# Nanobody substitutions against an Andrewesvirinae head-tail adaptor protein

The target is a head-tail adaptor protein from the Andrewesvirinae bacteriophages, or possibly one domain of it. The site lies mostly on beta strands, with some adjoining loops, and mixes hydrophobic and polar side chains.

Target sequence: MTQSGLLDRRIELGNIKWVTDDEGFQQQVFVPFAKPWAQIKNSEEPVEINDGKETVTVERVTFKIYYREGITKAMLVRYNKKEYQINGIFNPNFRNEYLILTASTENSRGNIASTGDQNG

Starting nanobody sequence: EVQLVESGGGLVKPGGSLRLSCAASGRLFQFLTMAWFRQAPGKEREFVSAIGLNGGTFYADSVKGRFTISRDNAKNSLYLQMNSLRAEDTAVYYCAASRDLLAPTRPSPMDYWGQGTLVTVSS

This is the structural model for those sequences.
């Protein structure tokens, strides 16, 4: 009986680099740094912006991984075809056993864009 | 509605400096790739500079070393510091944004545009 999948999802950590394409336009590319196993906990929350006049939905995710050097807030997490901005990196009690990466992405795609003729 | 509003344009002598601002409303600014474009009379709109979510920057060769892009996520603002201005920098400057983290900074892929602010560099 193996211990249940405490760190049971594969994630990618990587940097974003600007490159110039063949037509001279700039594009960001994801450059993998590491592919650790992670425990994933997620939630969605409304976030008020514009002094409370507008609400958008943010997906917030916690990625627990084994401790490793070299992870920075400039990196993104890629999981399930989404990219998450790292908001915090926490080393519980400074024990170097795990890192808790708090990350977020905007789940709302701008309802006014009407992709898929939503909700009408 | 989502709005990008540029300000700070004006008339400046060659060799001078100018700071452009772009205020964003309506969406969480921190989740957007932001860019500056410019359009001189009779020319196509061209890329100037971009800044990603995590502060990574890129510059067109023509402005590298003279222009500095920055963002302040707490103020929902994008900035362009323009130093050592030249007559060829005369243009309407546009703030632009994309929801796609990895989208190229071509004019076509940008989701949002400001109305522009005129910069005139004249001796």
């Amino acid at each position: 009986m193996t211990q249940s999948g405490l760190l049971d999802r594969r994630i990618e950590l990587g940097n974003i680099k600007w490159v110039t394409d063949d037509e001279g336009f700039q594009q960001q590319v994801f450059v993998p740094f590491a592919k650790p196993w992670a425990q994933i906990k997620n939630s969605e929350e409304p976030v008020e912006i514009n002094d409370g006049k507008e609400t958008v939905t943010v997906e917030r995710v916690t990625f627990k991984i084994y401790y490793r050097e070299g992870i920075t807030k400039a990196m993104l997490v890629r999981y399930n075809k989404k990219e998450y901005q790292i908001n915090g990196i926490f080393n519980p009690n400074f024990r170097n056993e795990y890192l808790i990466l708090t990350a977020s992405t905007e789940n709302s795609r701008g309802n006014i864009a009407s992709t898929g003729d939503q909700n009408g | 509605e989502v709005q990008l509003v540029e300000s700070g344009g004006g008339l400046v002598k060659p060799g001078g400096s100018l700071r452009l601002s772009c205020a964003a409303s309506g969406r969480l600014f921190q989740f957007l790739t932001m860019a500056w474009f410019r359009q001189a009379p009779g020319k196509e709109r061209e890329f100037v500079s971009a800044i990603g979510l995590n502060g990574g920057t890129f510059y067109a060769d023509s402005v590298k070393g003279r222009f500095t892009i920055s963002r302040d996520n707490a103020k929902n603002s994008l900035y362009l510091q323009m130093n050592s201005l030249r007559a060829e920098d005369t243009a309407v400057y546009y703030c632009a944004a994309s929801r796609d983290l990895l989208a190229p900074t071509r004019p076509s892929p940008m989701d949002y545009w400001g109305q522009g602010t005129l910069v005139t560099v004249s001796s």

Residues are numbered sequentially along each chain, not by an antibody scheme. All structures are computed, so every effect on binding is a prediction rather than a measurement.

Initially, the binder's CDR1 loop lies against target Val47, Ile49, Val56, Val58 and Ser104 to Glu106. CDR2 meets target Trp18, Ala74 and Gln85, while CDR3 follows the target strand from Phe25 to Val29. Each mutant is made from and compared with the baseline, the best design so far.

## Lys28 and Thr31

With lysine in place of Leu28 and threonine in place of Phe31, predicted affinity decreases. In the baseline's CDR1, Leu28 rests on target Val47, Ile49, Val56 and Val58, while Phe31 covers target Val58 and Ser104 to Glu106. Charged or small polar residues plausibly suit this surface less, but the mutant cannot be placed reliably, so its contacts are unknown.

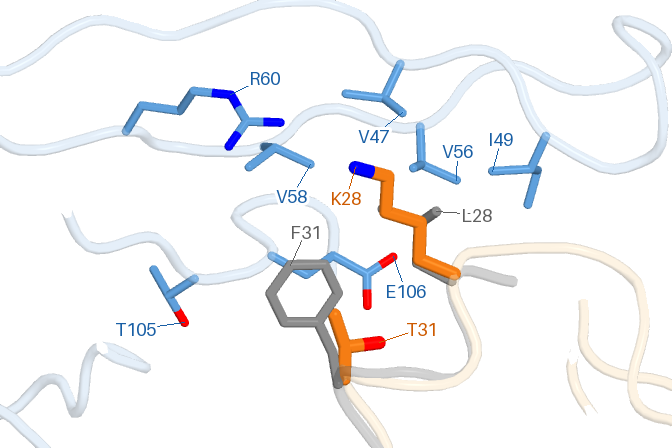
Lys28 and Thr31, overlaid on the baseline pose near target Val47, Ile49 and Val58, with old side chains gray, new ones orange and target residues blue. Throughout, dashed lines are the polar contacts of just the one model drawn; the description keeps to bonds found in a majority of the models.

## Gln99 and Lys101

Glutamine in place of Arg99 and lysine in place of Leu101 leave predicted affinity about the same. In CDR3, residue 99 shifts from target Gly110 to Arg109. Residue 101 keeps its backbone hydrogen bond to target Gln28 and trades packing against target Glu83 for packing and a hydrogen bond with target Thr105. The starting design remains the baseline.

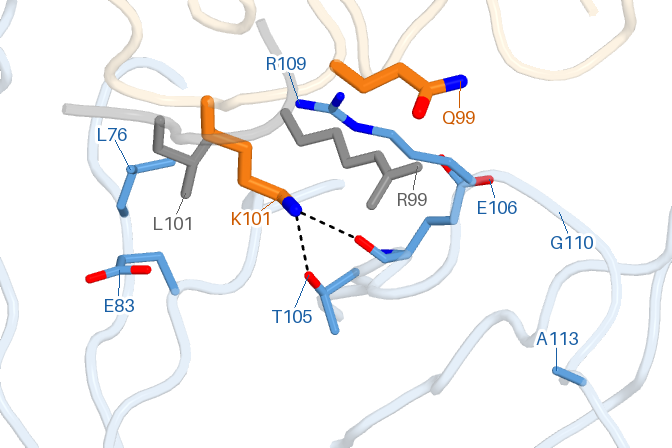
Binder Gln99 and Lys101 near target Glu83, Thr105 and Arg109.

## Ser58 and Ile105

With serine in place of Phe58 and isoleucine in place of Thr105, predicted affinity increases greatly. Ser58 in CDR2 still touches target Trp18 and hydrogen-bonds to target Gln26, where phenylalanine only packed. Ile105 in CDR3 loses one hydrogen bond to that glutamine but keeps their backbone pairing and adds packing on target Trp18. Binder Leu102 also gains a backbone hydrogen bond to target Gln27.

A hydroxyl beside an amide and a hydrocarbon against an indole are both plausible contributors. Both substitutions carry forward.

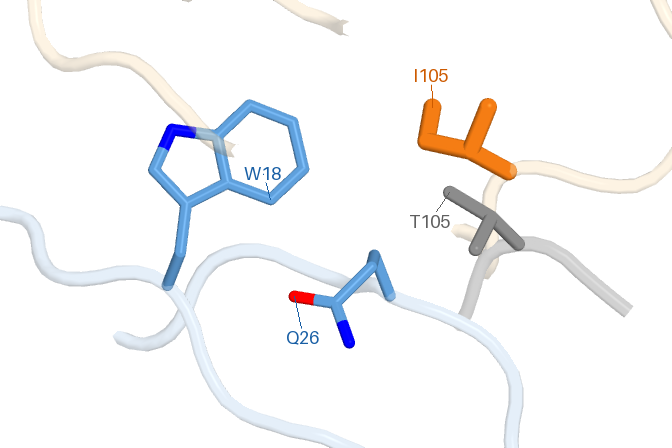
Isoleucine in place of binder Thr105, beside target Trp18 and Gln26.

## Phe56 and Tyr57

The mutant with phenylalanine in place of Gly56 and tyrosine in place of Thr57 is expected to be a weaker binder. In CDR2, residue 56 retains its backbone hydrogen bond to target Trp18 and adds contact with target Ala74. Residue 57 only grazes the tryptophan in either form. These contacts do not explain the decrease.

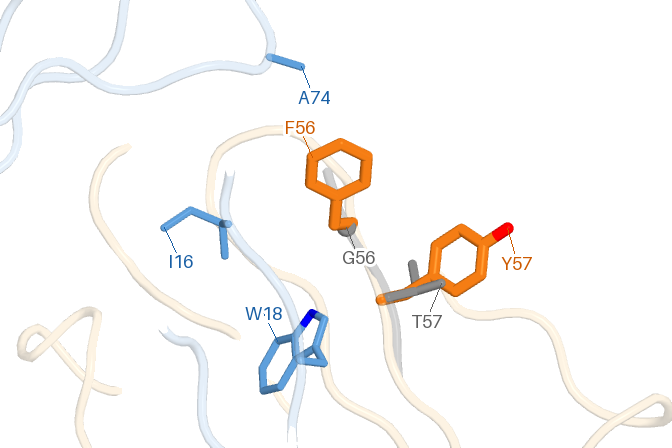
Binder Phe56 and Tyr57 near target Ile16, Trp18 and Ala74.

## Tyr31 and Ala52

Tyrosine in place of Phe31 and alanine in place of Gly52 decrease predicted affinity. Tyr31 preserves the ring's packing and adds a hydrogen bond to target Ser104. Residue 52 in CDR2 stays in marginal contact with target Trp18 and Gln28. No lost contact accounts for the result, although the loop may need glycine's small size or backbone freedom.

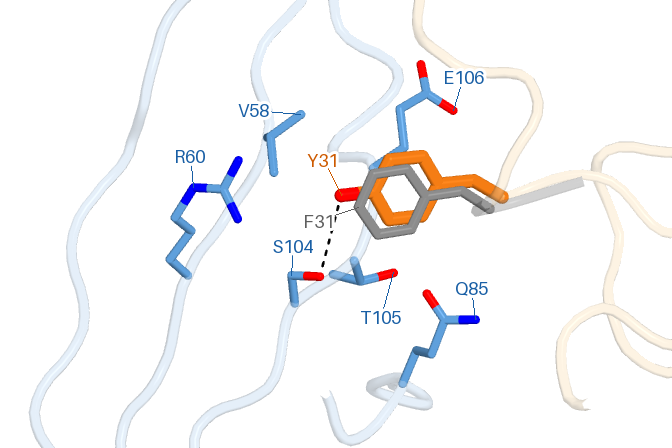
Tyrosine in place of binder Phe31, near target Val58, Ser104 and Glu106.

## Ser30 and Ser31

With serine in place of both Gln30 and Phe31, predicted affinity decreases. Residue 30, previously just brushing target Gln85, forms a backbone hydrogen bond to it, while binder Leu53 loses its own. Ser31 hydrogen-bonds to target Glu106 but gives up the ring's broad packing, which a small polar residue probably cannot replace.

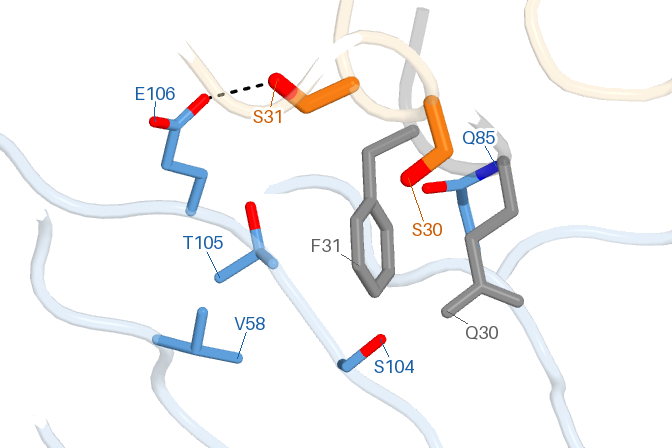
Binder Ser30 and Ser31 near target Val58, Gln85 and Glu106.

## Leu31 and Glu52

Leucine in place of Phe31, with glutamate in place of Gly52, is expected to give a much weaker binder. The modeled placement is too uncertain to assign contacts. Removing the ring from target Val58 and crowding a charge near target Trp18 could each be costly. The baseline is unchanged.

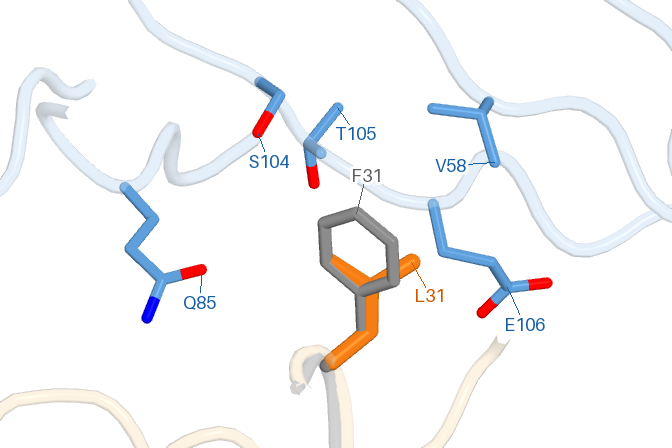
Leucine in place of binder Phe31, overlaid on the baseline pose near target Val58 and Ser104 to Glu106.

## Phe102 and Lys109

Phenylalanine in place of Leu102 and lysine in place of Pro109 increase predicted affinity. In CDR3, Phe102 keeps leucine's backbone hydrogen bond to target Gln27 and adds packing across target Ile16, Gln28, Val29, Phe30 and Glu83. Residue 109 has no consistent target contact in either form. The larger ring is the likelier cause, though an effect of Lys109 on loop shape is possible. Both substitutions enter the baseline.

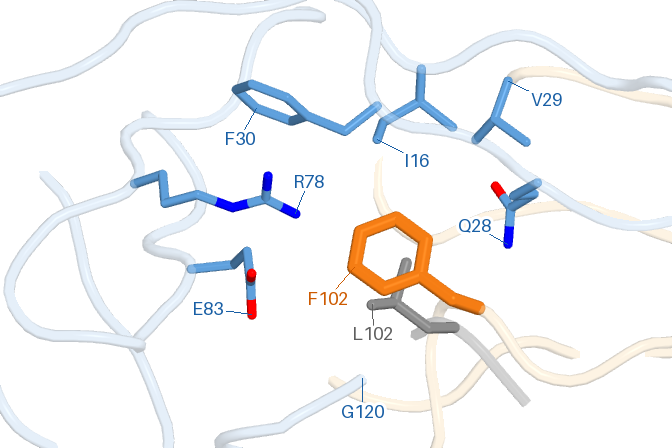
Phenylalanine in place of binder Leu102, among target Ile16, Val29, Phe30 and Glu83.

## Leu102 and Thr105

With leucine in place of Phe102 and threonine in place of Ile105, predicted affinity decreases. Leu102 loses the ring's packing and the backbone hydrogen bond to target Gln27. Binder Thr105 still lies against target Trp18 and Gln26, keeps the backbone pairing and adds a hydrogen bond. This points toward position 102, although binder framework residue Phe47 also loses contact with target Gln26.

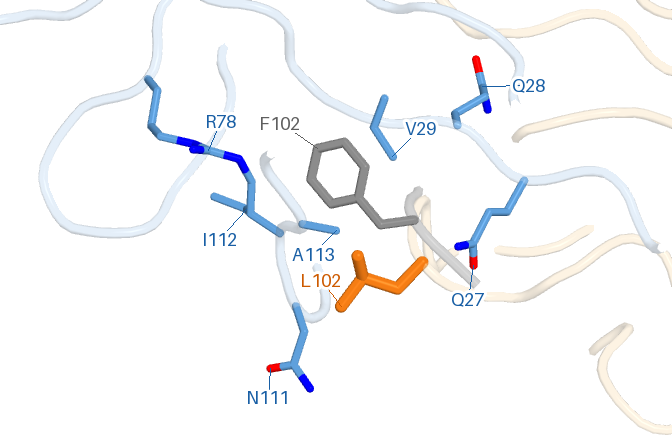
Leucine in place of binder Phe102, near target Gln27, Gln28 and Val29.

## Tyr27 and Val53

The mutant with tyrosine in place of Arg27 and valine in place of Leu53 is expected to be a stronger binder. In the baseline's CDR1, Arg27 lies against target Val47, whereas Tyr27 meets target Ile49 and hydrogen-bonds to target Glu106. Val53 in CDR2 keeps leucine's packing on target Gln85 but loses the backbone hydrogen bond. Tyrosine may suit this boundary between nonpolar and acidic surface, but its effect is not isolated. Both substitutions are retained.

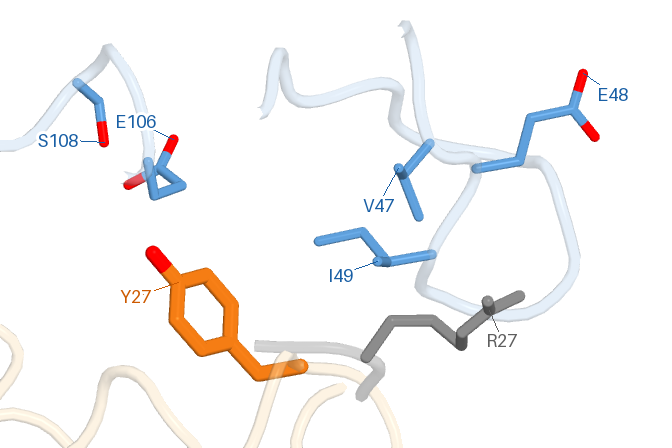
Tyrosine in place of binder Arg27, near target Val47, Ile49 and Glu106.

## Leu102 and Leu105

Leucine in place of both Phe102 and Ile105 decreases predicted affinity. Leu102 retains packing only on target Gln28 and loses the backbone hydrogen bond to target Gln27. Leu105 keeps contact with target Trp18 and backbone pairing with target Gln26, but no longer packs on the latter. Both mutants that remove Phe102 fare worse, suggesting that its ring matters.

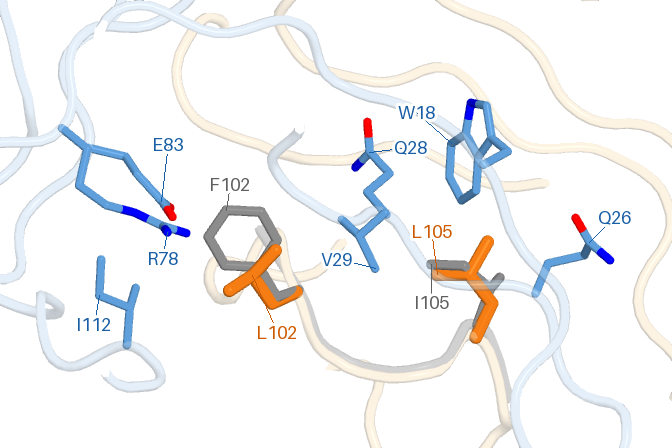
Binder Leu102 and Leu105 near target Trp18, Gln26, Gln28 and Val29.

## His30 and Ala57

With histidine in place of Gln30 and alanine in place of Thr57, predicted affinity is essentially unchanged. Residue 30 bonds to target Gln85 through its backbone in both forms, and residue 57 still only skims target Trp18. Neither side chain appears central, and neither substitution is kept.

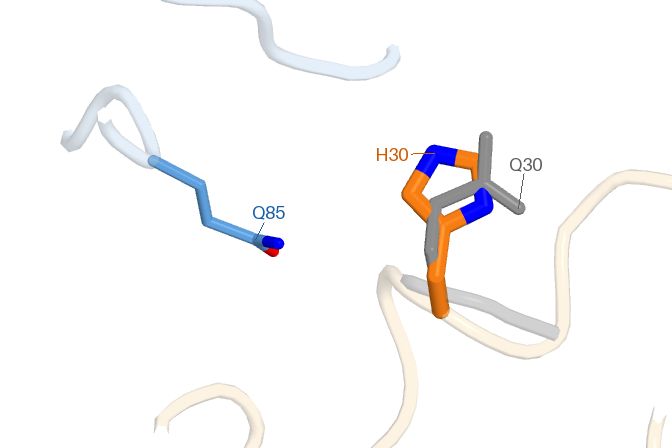
Histidine in place of binder Gln30, beside target Gln85.

## Gln58 and Asn103

Glutamine in place of Ser58 and asparagine in place of Ala103 make little difference to predicted affinity. Gln58 reproduces serine's packing on target Trp18 and Gln26 and its hydrogen bond to the latter, suggesting that either polar residue serves. Residue 103 in CDR3 stays at the fringe of target Gln26 and Gln27. The baseline stands.

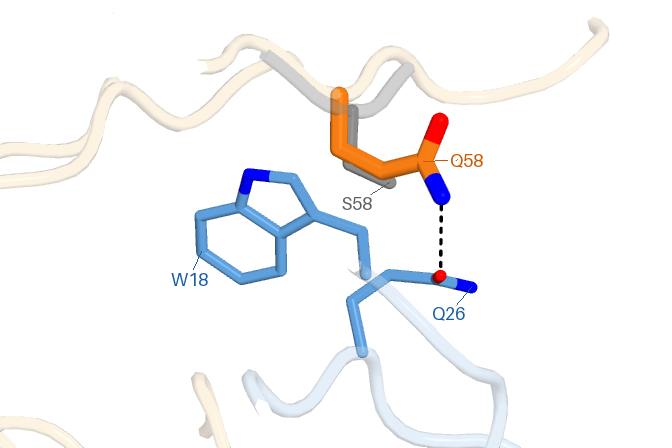
Glutamine in place of binder Ser58, beside target Trp18 and Gln26.

## Tyr31 and Tyr53

With tyrosine in place of both Phe31 and Val53, predicted affinity holds roughly steady. Tyr31 gains a hydrogen bond to target Ser104 but loses contact with target Val58 and Arg109. Tyr53 stays on target Gln85, reaches target Leu76 and bonds to the backbone of target Met75. Binder Arg99 loses its salt bridge to target Glu106. Gains and losses may cancel, and the pair is not adopted.

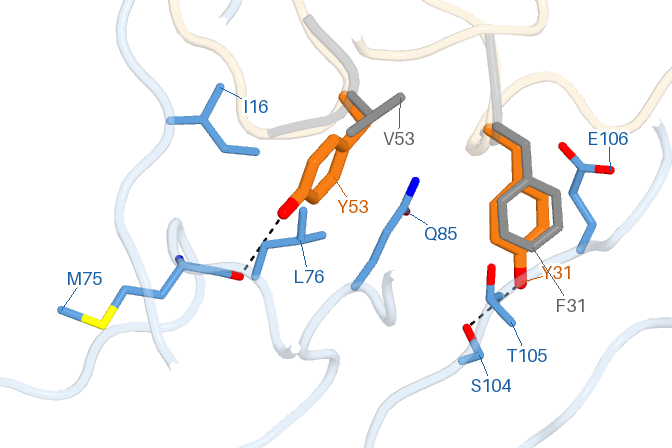
Binder Tyr31 and Tyr53 near target Met75, Leu76, Gln85 and Ser104.

## Asn26 and Ser99

The mutant with asparagine in place of Gly26 and serine in place of Arg99 is expected to bind about as well as the baseline. Asn26 in CDR1 turns glancing contacts into packing on target Ile49 and a hydrogen bond to target Asn50. Ser99 gives up arginine's salt bridge to target Glu106 and hydrogen bond to target Ser108. Either those bonds contribute little or Asn26 compensates. Neither substitution carries forward.

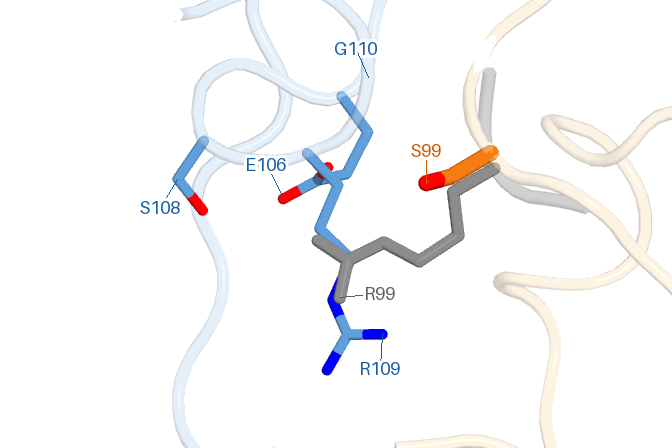
Serine in place of binder Arg99, near target Glu106, Ser108 and Arg109.

## Arg27 and Met105

Arginine in place of Tyr27 and methionine in place of Ile105 leave predicted affinity similar. Arg27 lies along target Val47 and Ile49, but lacks tyrosine's hydrogen bond to target Glu106 and approaches the like charge of target Arg60. Met105 preserves isoleucine's contacts with target Trp18 and Gln26. The baseline stays, though the result cautions against treating Tyr27 as essential.

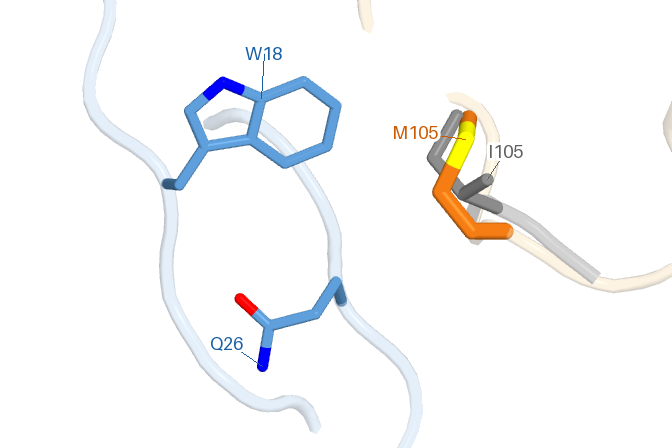
Methionine in place of binder Ile105, beside target Trp18 and Gln26.

## The resulting design

The best design overall differs from the start by Tyr27, Val53, Ser58, Phe102, Ile105 and Lys109. Its interface is modeled with confidence, and it is expected to be a much stronger binder than the starting nanobody.

Final sequence: EVQLVESGGGLVKPGGSLRLSCAASGYLFQFLTMAWFRQAPGKEREFVSAIGVNGGTSYADSVKGRFTISRDNAKNSLYLQMNSLRAEDTAVYYCAASRDLFAPIRPSKMDYWGQGTLVTVSS

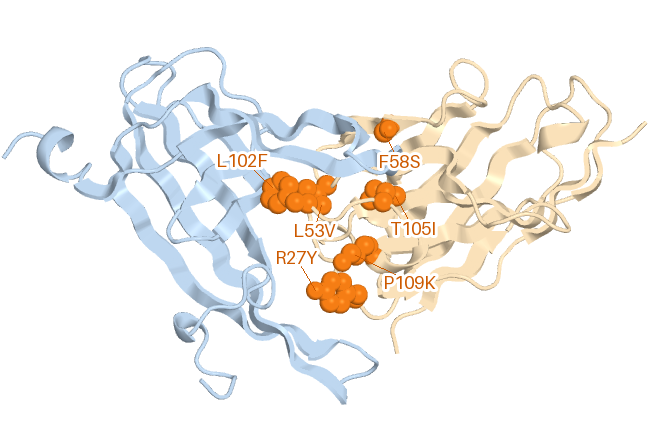
The final complex, with the target pale blue, the binder pale orange and side chains that differ from the start as orange spheres.

## What the predictions favor

The predictions favor a CDR3 whose backbone hydrogen-bonds along target Gln26 to Gln28, with phenylalanine at binder position 102 spanning target Gln28 to Phe30 and Glu83. Around target Trp18 and Gln26, they favor a hydrophobic residue at binder position 105 (isoleucine or methionine) together with a polar hydrogen-bonding residue at 58 (serine or glutamine).

In CDR1, they support an aromatic ring at 31 and, less certainly, a hydrophobic residue at 28. Tyr27 with Val53 in CDR2 is favored as a pair. Binder positions 30, 99, 101 and 103 appear to tolerate some change.

Substitutions to avoid in the binder are nonaromatic residues at 31, leucine at 102, lysine at 28, replacement of Gly52, and paired aromatics at 56 and 57. Because every mutant combines two substitutions, each preference for a single position remains an inference.